Q: How does a nanobody grip a surface that mixes small hydrophobic side chains, an aromatic ring, charged groups and exposed backbone? That is the problem at this site on a BolA family transcriptional regulator.

The target is: MSCHTTDFKGSVIDALQEAIERQIPSSQAEVSGGGGHFSINVTSPAFAGKNMLESQRMVYSAIAHLMAGDAAPVHAVDSLKTRTPPSA

The starting nanobody is: DVQLVESGGGLVQPGGSLRLSCAASGFTDSIFFRGWFRQAPGKEREFIGAIIWFNGDAFYAVSVKGRFTISRDNSKNTLYLQMNSLRPEDTAVYYCAAVDPLRFGRSENYDYWGQGTLVTVSS

In silico complex, binder last:
Amino acid sequence: MSCHTTDFKGSVIDALQEAIERQIPSSQAEVSGGGGHFSINVTSPAFAGKNMLESQRMVYSAIAHLMAGDAAPVHAVDSLKTRTPPSA
Amino acid sequence: DVQLVESGGGLVQPGGSLRLSCAASGFTDSIFFRGWFRQAPGKEREFIGAIIWFNGDAFYAVSVKGRFTISRDNSKNTLYLQMNSLRPEDTAVYYCAAVDPLRFGRSENYDYWGQGTLVTVSS
Repeated sequence: MSCHTTDFKGSVIDALQEAIERQIPSSQAEVSGGGGHFSINVTSPAFAGKNMLESQRMVYSAIAHLMAGDAAPVHAVDSLKTRTPPSA
Repeated sequence: DVQLVESGGGLVQPGGSLRLSCAASGFTDSIFFRGWFRQAPGKEREFIGAIIWFNGDAFYAVSVKGRFTISRDNSKNTLYLQMNSLRPEDTAVYYCAAVDPLRFGRSENYDYWGQGTLVTVSS
């Protein structure tokens, strides 16, 4: 199966959500975008007590495998926001 | 000013090893990803691998997996590429590069580049 076909990459949003939700406990990821450019909002209690840089590092660690290399489906993350849920 | 300087290139026999270094200056904590690319004459620039600077997790292209290792020394702000089992097709100019966290990935997304260091693998 070619890693460069549109059929192969038709669920990049789902792959991003799944990777984040697998790695970051009790998280909910909202991903939008296309054409290799994505915006990501992640809510999780795991961000409690962390500053913005620390929280963003958790997300990048979860999705870096989707961004690495010229064949990677994610070319850029245009916006990355992290927050805690209102009731922890 | 952000600056990247590669060193350690040279001539090596097939099967040999070589270690490249990339010293950086002017970087802040916001630079998440650093990596290695190479370009052989007449070919497109090829991604080799990258490292998440703050935790050391590294990712590799299939063509070099198992032969090359990326590491870092945070205290010297230096990125390394250990190349083992070198082959003639590894002959290329090797570049280090770095990106702000929002643009990790393809070579056109990297903000900062070194000048390159030549590696020649030949008998």

A: It has to cover the nonpolar patches while giving partners to any polar groups it removes from water. Every structure and binding outcome here is a computational prediction, not a measurement. Numbering runs sequentially along each chain, without an antibody scheme, and the incumbent means the best design so far.

Q: How is binding affected by F59N+R103Q?

A: The start has no reliable pose, so binder Phe59 in CDR2 and Arg103 in CDR3 have no assignable contacts. The predicted effect is negative. The candidate cannot be placed either, leaving the loss unexplained, and the start remains the incumbent.

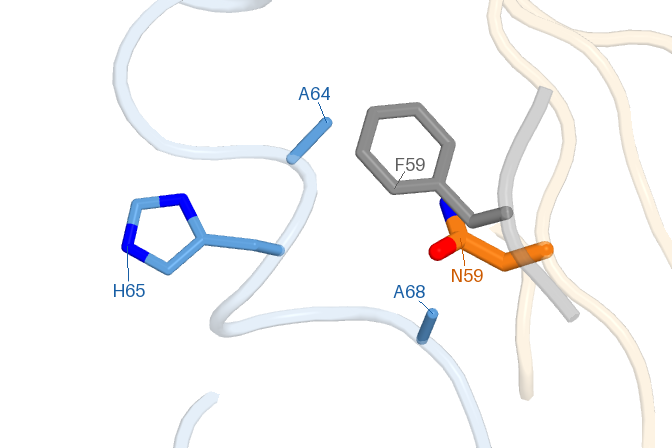
F59N is shown near target Ala64, His65 and Ala68, with the old side chain gray, the new one orange and target residues blue. Only one of the repeated predictions is pictured each time, with dashes for its possible hydrogen bonds; the discussion ignores those that don't recur across predictions.

Q: Is D100E+F104L+N109D worth synthesizing if my goal is tighter binding?

A: These CDR3 residues have no known partners in the start. Probably not; predicted binding looks unchanged. A longer acid, a smaller hydrophobe and an added charge leave the pose uncertain, and none is kept.

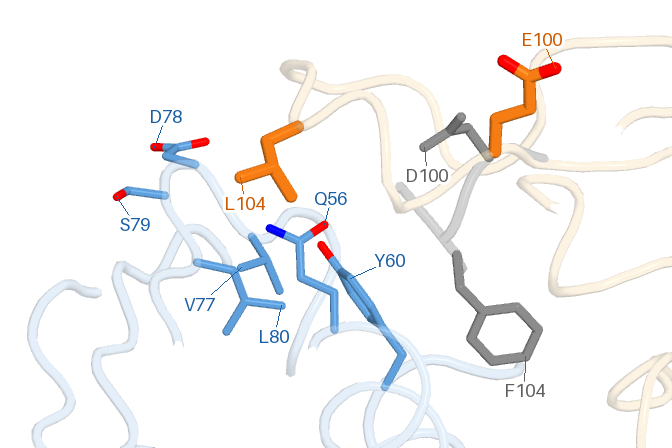
F104L and D100E appear near target Gln56, Tyr60, Val77 and Asp78, with the old binder laid onto the new pose.

Q: Would F32I+F54H+L102I bind less well than the incumbent?

A: That changes one hydrophobic residue in each CDR, all with unresolved contacts. Yes, it is predicted to bind less well. Losing nonpolar surface might matter, but there is no dependable pose to support that idea.

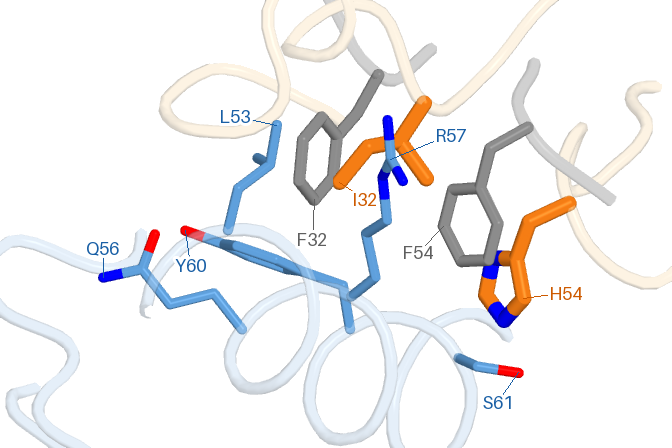
F32I and F54H are shown with target Leu53, Gln56, Arg57, Tyr60 and Ser61.

Q: If we swap in P101I+F104L, does the binder hold on any differently?

A: Binder Pro101 and Phe104 lie in CDR3, again without defined partners. Yes, it holds on better in the prediction, and a credible pose emerges. Ile101 nestles against target Leu53, Gln56, Arg57 and Tyr60, while Leu104 makes no consistent contact. Isoleucine plausibly supplies a branched surface to fit this helix, and removing proline may free the loop, though neither change is isolated. Both enter the incumbent.

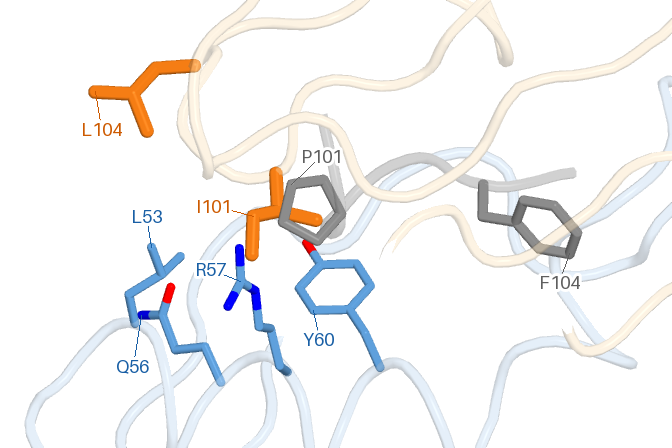
P101I and F104L appear with target Leu53, Gln56, Arg57 and Tyr60, with the old binder laid onto the new pose.

Q: Imagine a version differing from the incumbent only by R106D. How would its affinity compare?

A: Binder Arg106 in CDR3 grazes target His37, Ala76 and Val77. Predicted affinity is lower. Asp106 finds no lasting partner, and binder framework residue Phe47 loses contact with target Ala68. A shorter, oppositely charged side chain may shift how the binder sits, so arginine stays.

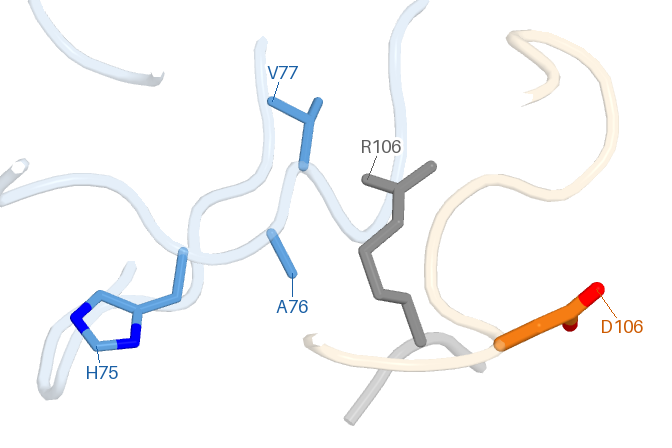
R106D is shown beside target His75, Ala76 and Val77.

Q: I need a binder at least as good as the incumbent. Does Y110H clear that bar?

A: Binder Tyr110 in CDR3 rests against target Ala68 and hydrogen-bonds to its backbone. No, the candidate is predicted to fall far short. It has no reliable pose, perhaps because the smaller, more polar histidine cannot reproduce tyrosine's reach and packing.

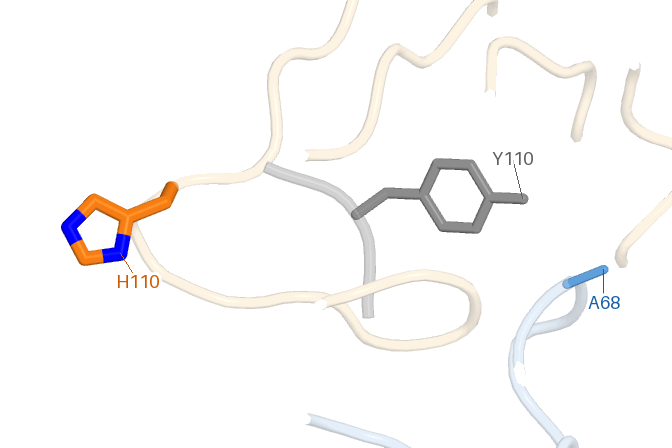
Y110H appears beside target Ala68, with the candidate laid onto the incumbent's pose.

Q: What does F32Y+N109F+Y110V do to binding?

A: Binder Phe32 in CDR1 lies against target Tyr60 and Ser61, while binder Asn109 and Tyr110 meet target His75 and Ala68, respectively. The predicted effect is strongly negative, and the pose becomes uncertain. Valine cannot supply tyrosine's hydroxyl, but added bulk at the other two positions could also contribute.

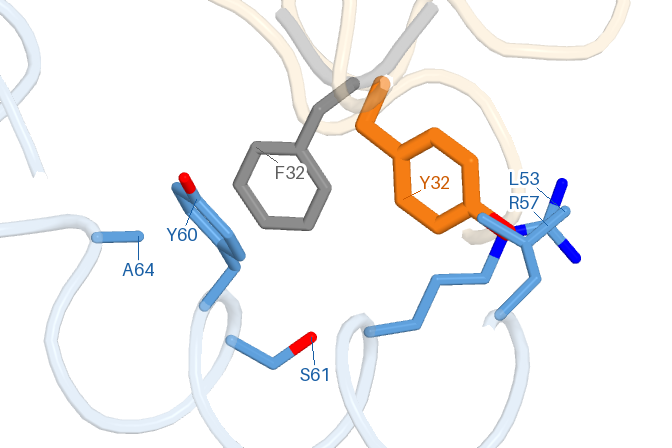
F32Y appears near target Arg57, Tyr60 and Ser61, with the candidate laid onto the incumbent's pose.

Q: Is F32S alone worth making for tighter binding?

A: It removes the binder ring that covers target Tyr60 and Ser61. No, it is expected to bind far worse. No convincing pose remains, suggesting that small, polar serine cannot replace that broad contact with the helix.

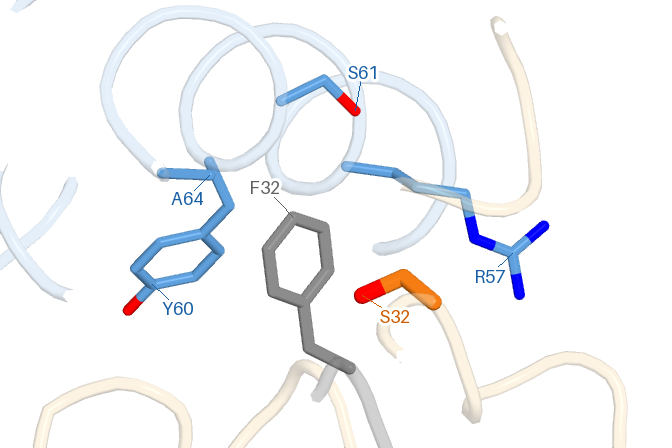
F32S is shown with target Arg57, Tyr60, Ser61 and Ala64.

Q: Would S30G bind less well than the incumbent?

A: Binder Ser30 in CDR1 only brushes target Leu53 and Arg57. No, it is predicted to bind about as well. Gly30 still skims target Leu53, so the serine side chain seems to add little. The incumbent keeps Ser30.

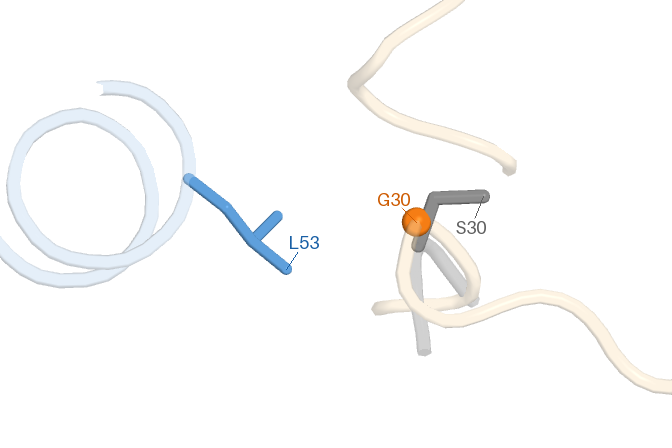
S30G is shown beside target Leu53.

Q: Does swapping in I52H+N109S alter the binder's hold?

A: Binder Ile52 in CDR2 sits against target Ala64, and binder Asn109 against target His75. Yes, the modelled hold is far weaker, with no trustworthy pose. Histidine may suit the alanine's methyl group poorly, or serine may be too short at 109; their effects cannot be separated.

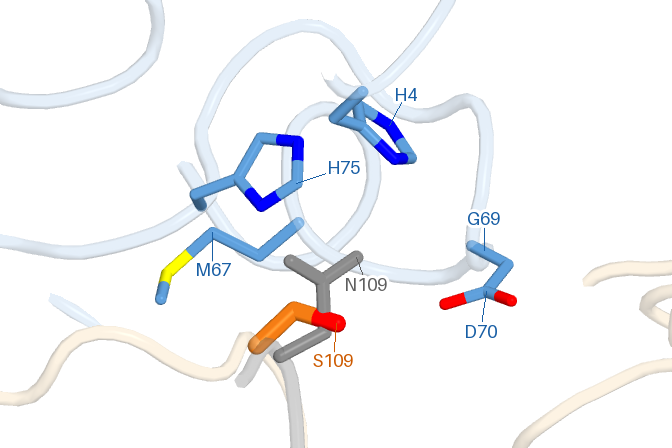
N109S is shown near target Met67, Gly69, Asp70 and His75.

Q: Suppose the only change is E108N. How would affinity compare?

A: Binder Glu108 in CDR3 makes glancing contact with target His75. Predicted affinity is higher. Asn108 packs against that histidine, their backbones form a hydrogen bond, and binder Ile52 gains contact with target Ser61. Because the bond joins backbones, the shorter, neutral side chain probably helps by letting the loop settle closer. E108N joins the incumbent.

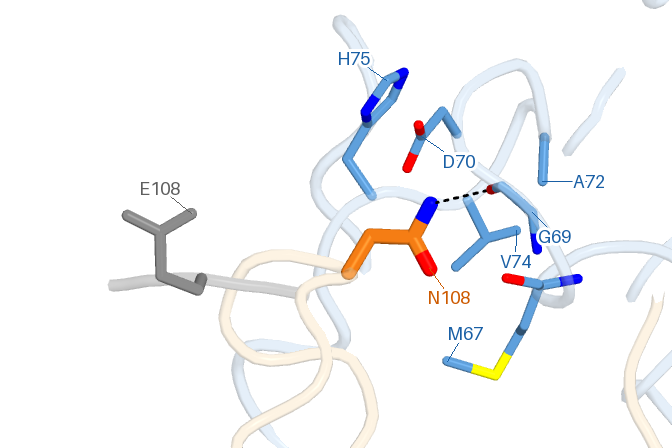
E108N appears near target Asp70, Val74 and His75, with the old binder laid onto the new pose.

Q: Does R34M+L102D+G105N at least match this incumbent?

A: Binder Arg34 in CDR1 has no regular partner. In CDR3, Leu102 grazes target Gln56, and Gly105 grazes target Ala76 and Val77. Yes, the candidate is predicted to surpass it. Asn105 now lies against target Asp78, while Met34 and Asp102 make no persistent target contact. The new packing may help, but so may indirect effects of the other changes on loop shape. All three carry forward.

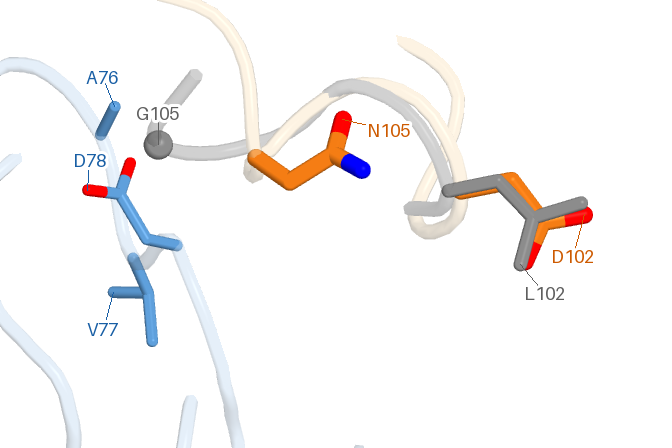
G105N and L102D appear with target Ala76, Val77 and Asp78, with the old binder laid onto the new pose.

Q: How does D57R+N105G+Y110F affect binding?

A: Binder Asp57 in CDR2 has no stable contact, Asn105 meets target Asp78, and Tyr110 now only brushes target Ala68. The predicted effect is strongly negative. Binder Arg57 gains a hydrogen bond to target Ser61's backbone, but Gly105 merely skims target Tyr60, Val77 and Asp78. Binder Phe110 has no lasting contact, and binder Phe33 loses target Met67. The lost packing apparently outweighs the new bond, though no single change can be blamed.

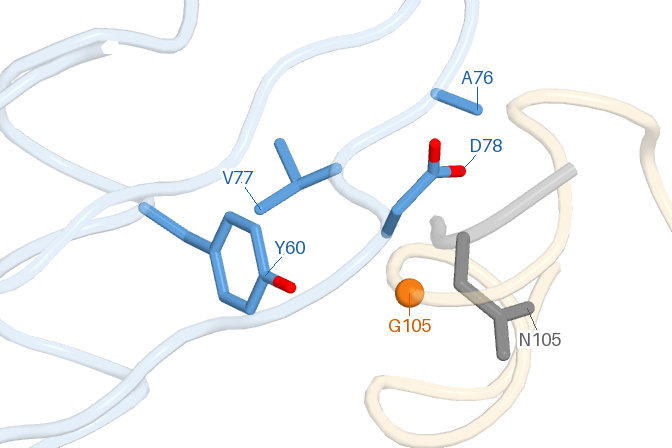
N105G is shown with target Tyr60, Ala76, Val77 and Asp78.

Q: Would S107K+N109D be worth synthesizing for a tighter grip?

A: In the incumbent's CDR3, Ser107 hydrogen-bonds to target His37, and Asn109 to the backbone of target His75. No, predicted binding is worse. Both bonds disappear: Lys107 lightly touches target His75 and Ala76, and Asp109 has no steady partner. Lysine may be too long, and aspartate lacks asparagine's side-chain hydrogen-bond donor.

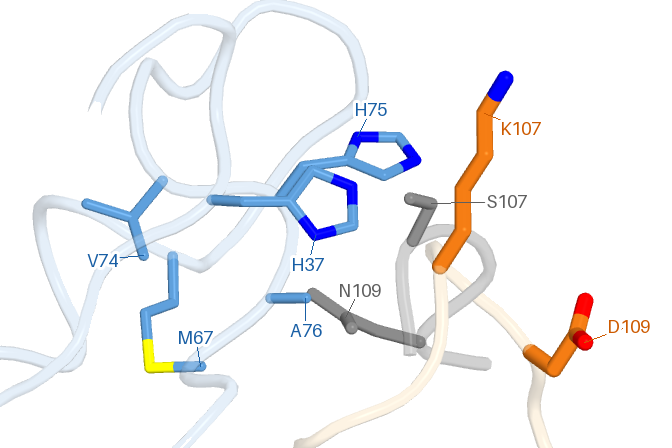
S107K and N109D are shown near target His37, His75 and Ala76.

Q: Would I52W+F54E bind less well than the incumbent?

A: In the binder's CDR2, Ile52 covers target Ser61 and Ala64, and Phe54 leans on target Arg57. Yes, far less well by prediction, and the candidate cannot be placed reliably. Tryptophan may crowd the helix, while glutamate, despite its complementary charge, may not replace a ring lying against arginine.

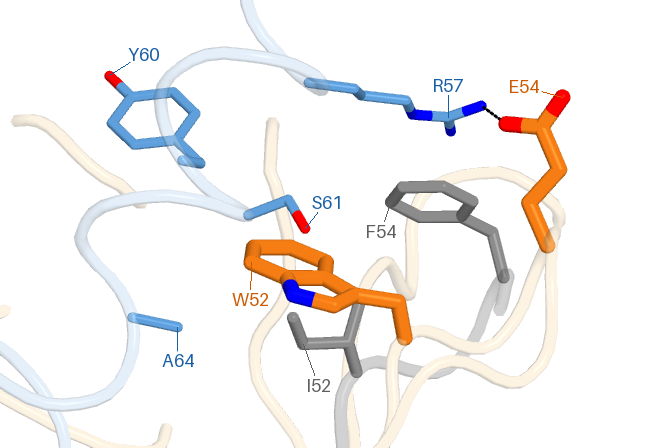
I52W and F54E are shown with target Arg57, Tyr60, Ser61 and Ala64.

Q: With S107K+N109D+D111G, does the binder hold on any differently?

A: Binder Ser107 and Asn109 bond to target His37 and His75, while Asp111 in CDR3 has no consistent target contact. Yes, it is predicted to lose much of its hold. Again both bonds vanish and Lys107 only grazes target His75 and Ala76; neither Asp109 nor Gly111 engages the target. Contacts do not explain why this fares worse than S107K+N109D, but glycine at 111 may loosen the loop.

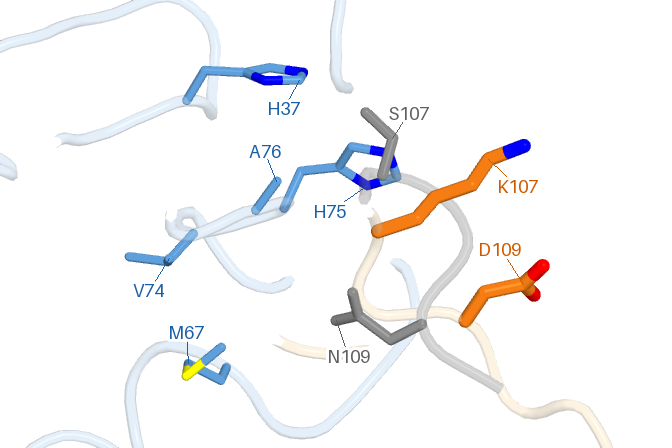
S107K and N109D are shown with target His37, Met67, Val74, His75 and Ala76.

Q: Which design comes out best overall?

A: The incumbent carrying R34M+P101I+L102D+F104L+G105N+E108N. It is predicted to bind far better than the start, with moderate confidence in its interface.

Its sequence is: DVQLVESGGGLVQPGGSLRLSCAASGFTDSIFFMGWFRQAPGKEREFIGAIIWFNGDAFYAVSVKGRFTISRDNSKNTLYLQMNSLRPEDTAVYYCAAVDIDRLNRSNNYDYWGQGTLVTVSS

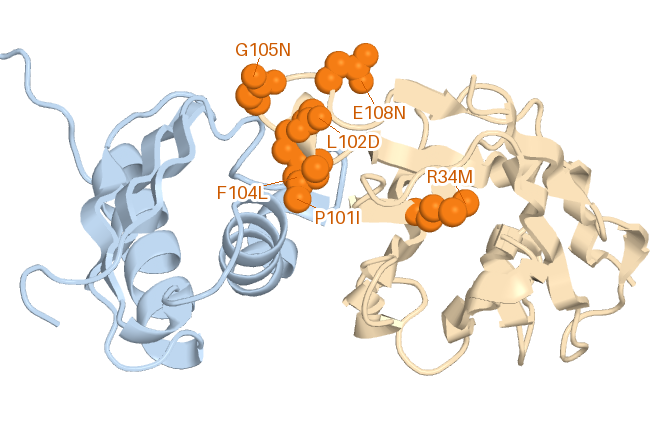
The whole final complex shows the target in pale blue and the binder in pale orange, with side chains that differ from the start as orange spheres.

Q: What does this target want from a binder?

A: The predictions favor hydrophobic cover over its helical face. Branched binder Ile101 meets target Leu53, Gln56, Arg57 and Tyr60, and binder Ile52 fits against target Ser61 and Ala64. Binder rings extend that cover: Phe32 on target Tyr60, Phe54 on target Arg57, and Phe33, Phe47 and Phe59 along the target stretch from Ala64 to Gly69. In the final model, binder Leu104 also meets target Tyr60 and Met67, and pairs its backbone with target Val77.

Along the neighboring loop and strand, they favor compact, neutral polar residues: binder Asn105 at target Asp78, Ser107 at target His37, and Asn108 and Asn109 around target His75. In the framework, binder Phe37 packs against target Asp70, and Arg45 forms a salt bridge with it.

They argue against serine at binder position 32, aspartate at 106 and histidine at 110, each unfavorable alone. Combined changes also caution against replacing Ile52, Phe54, Ser107 or Asn109, or putting glycine at 111. Light contact does not make a position free to change: binder Ser30 tolerates glycine, but Arg106 does not tolerate aspartate.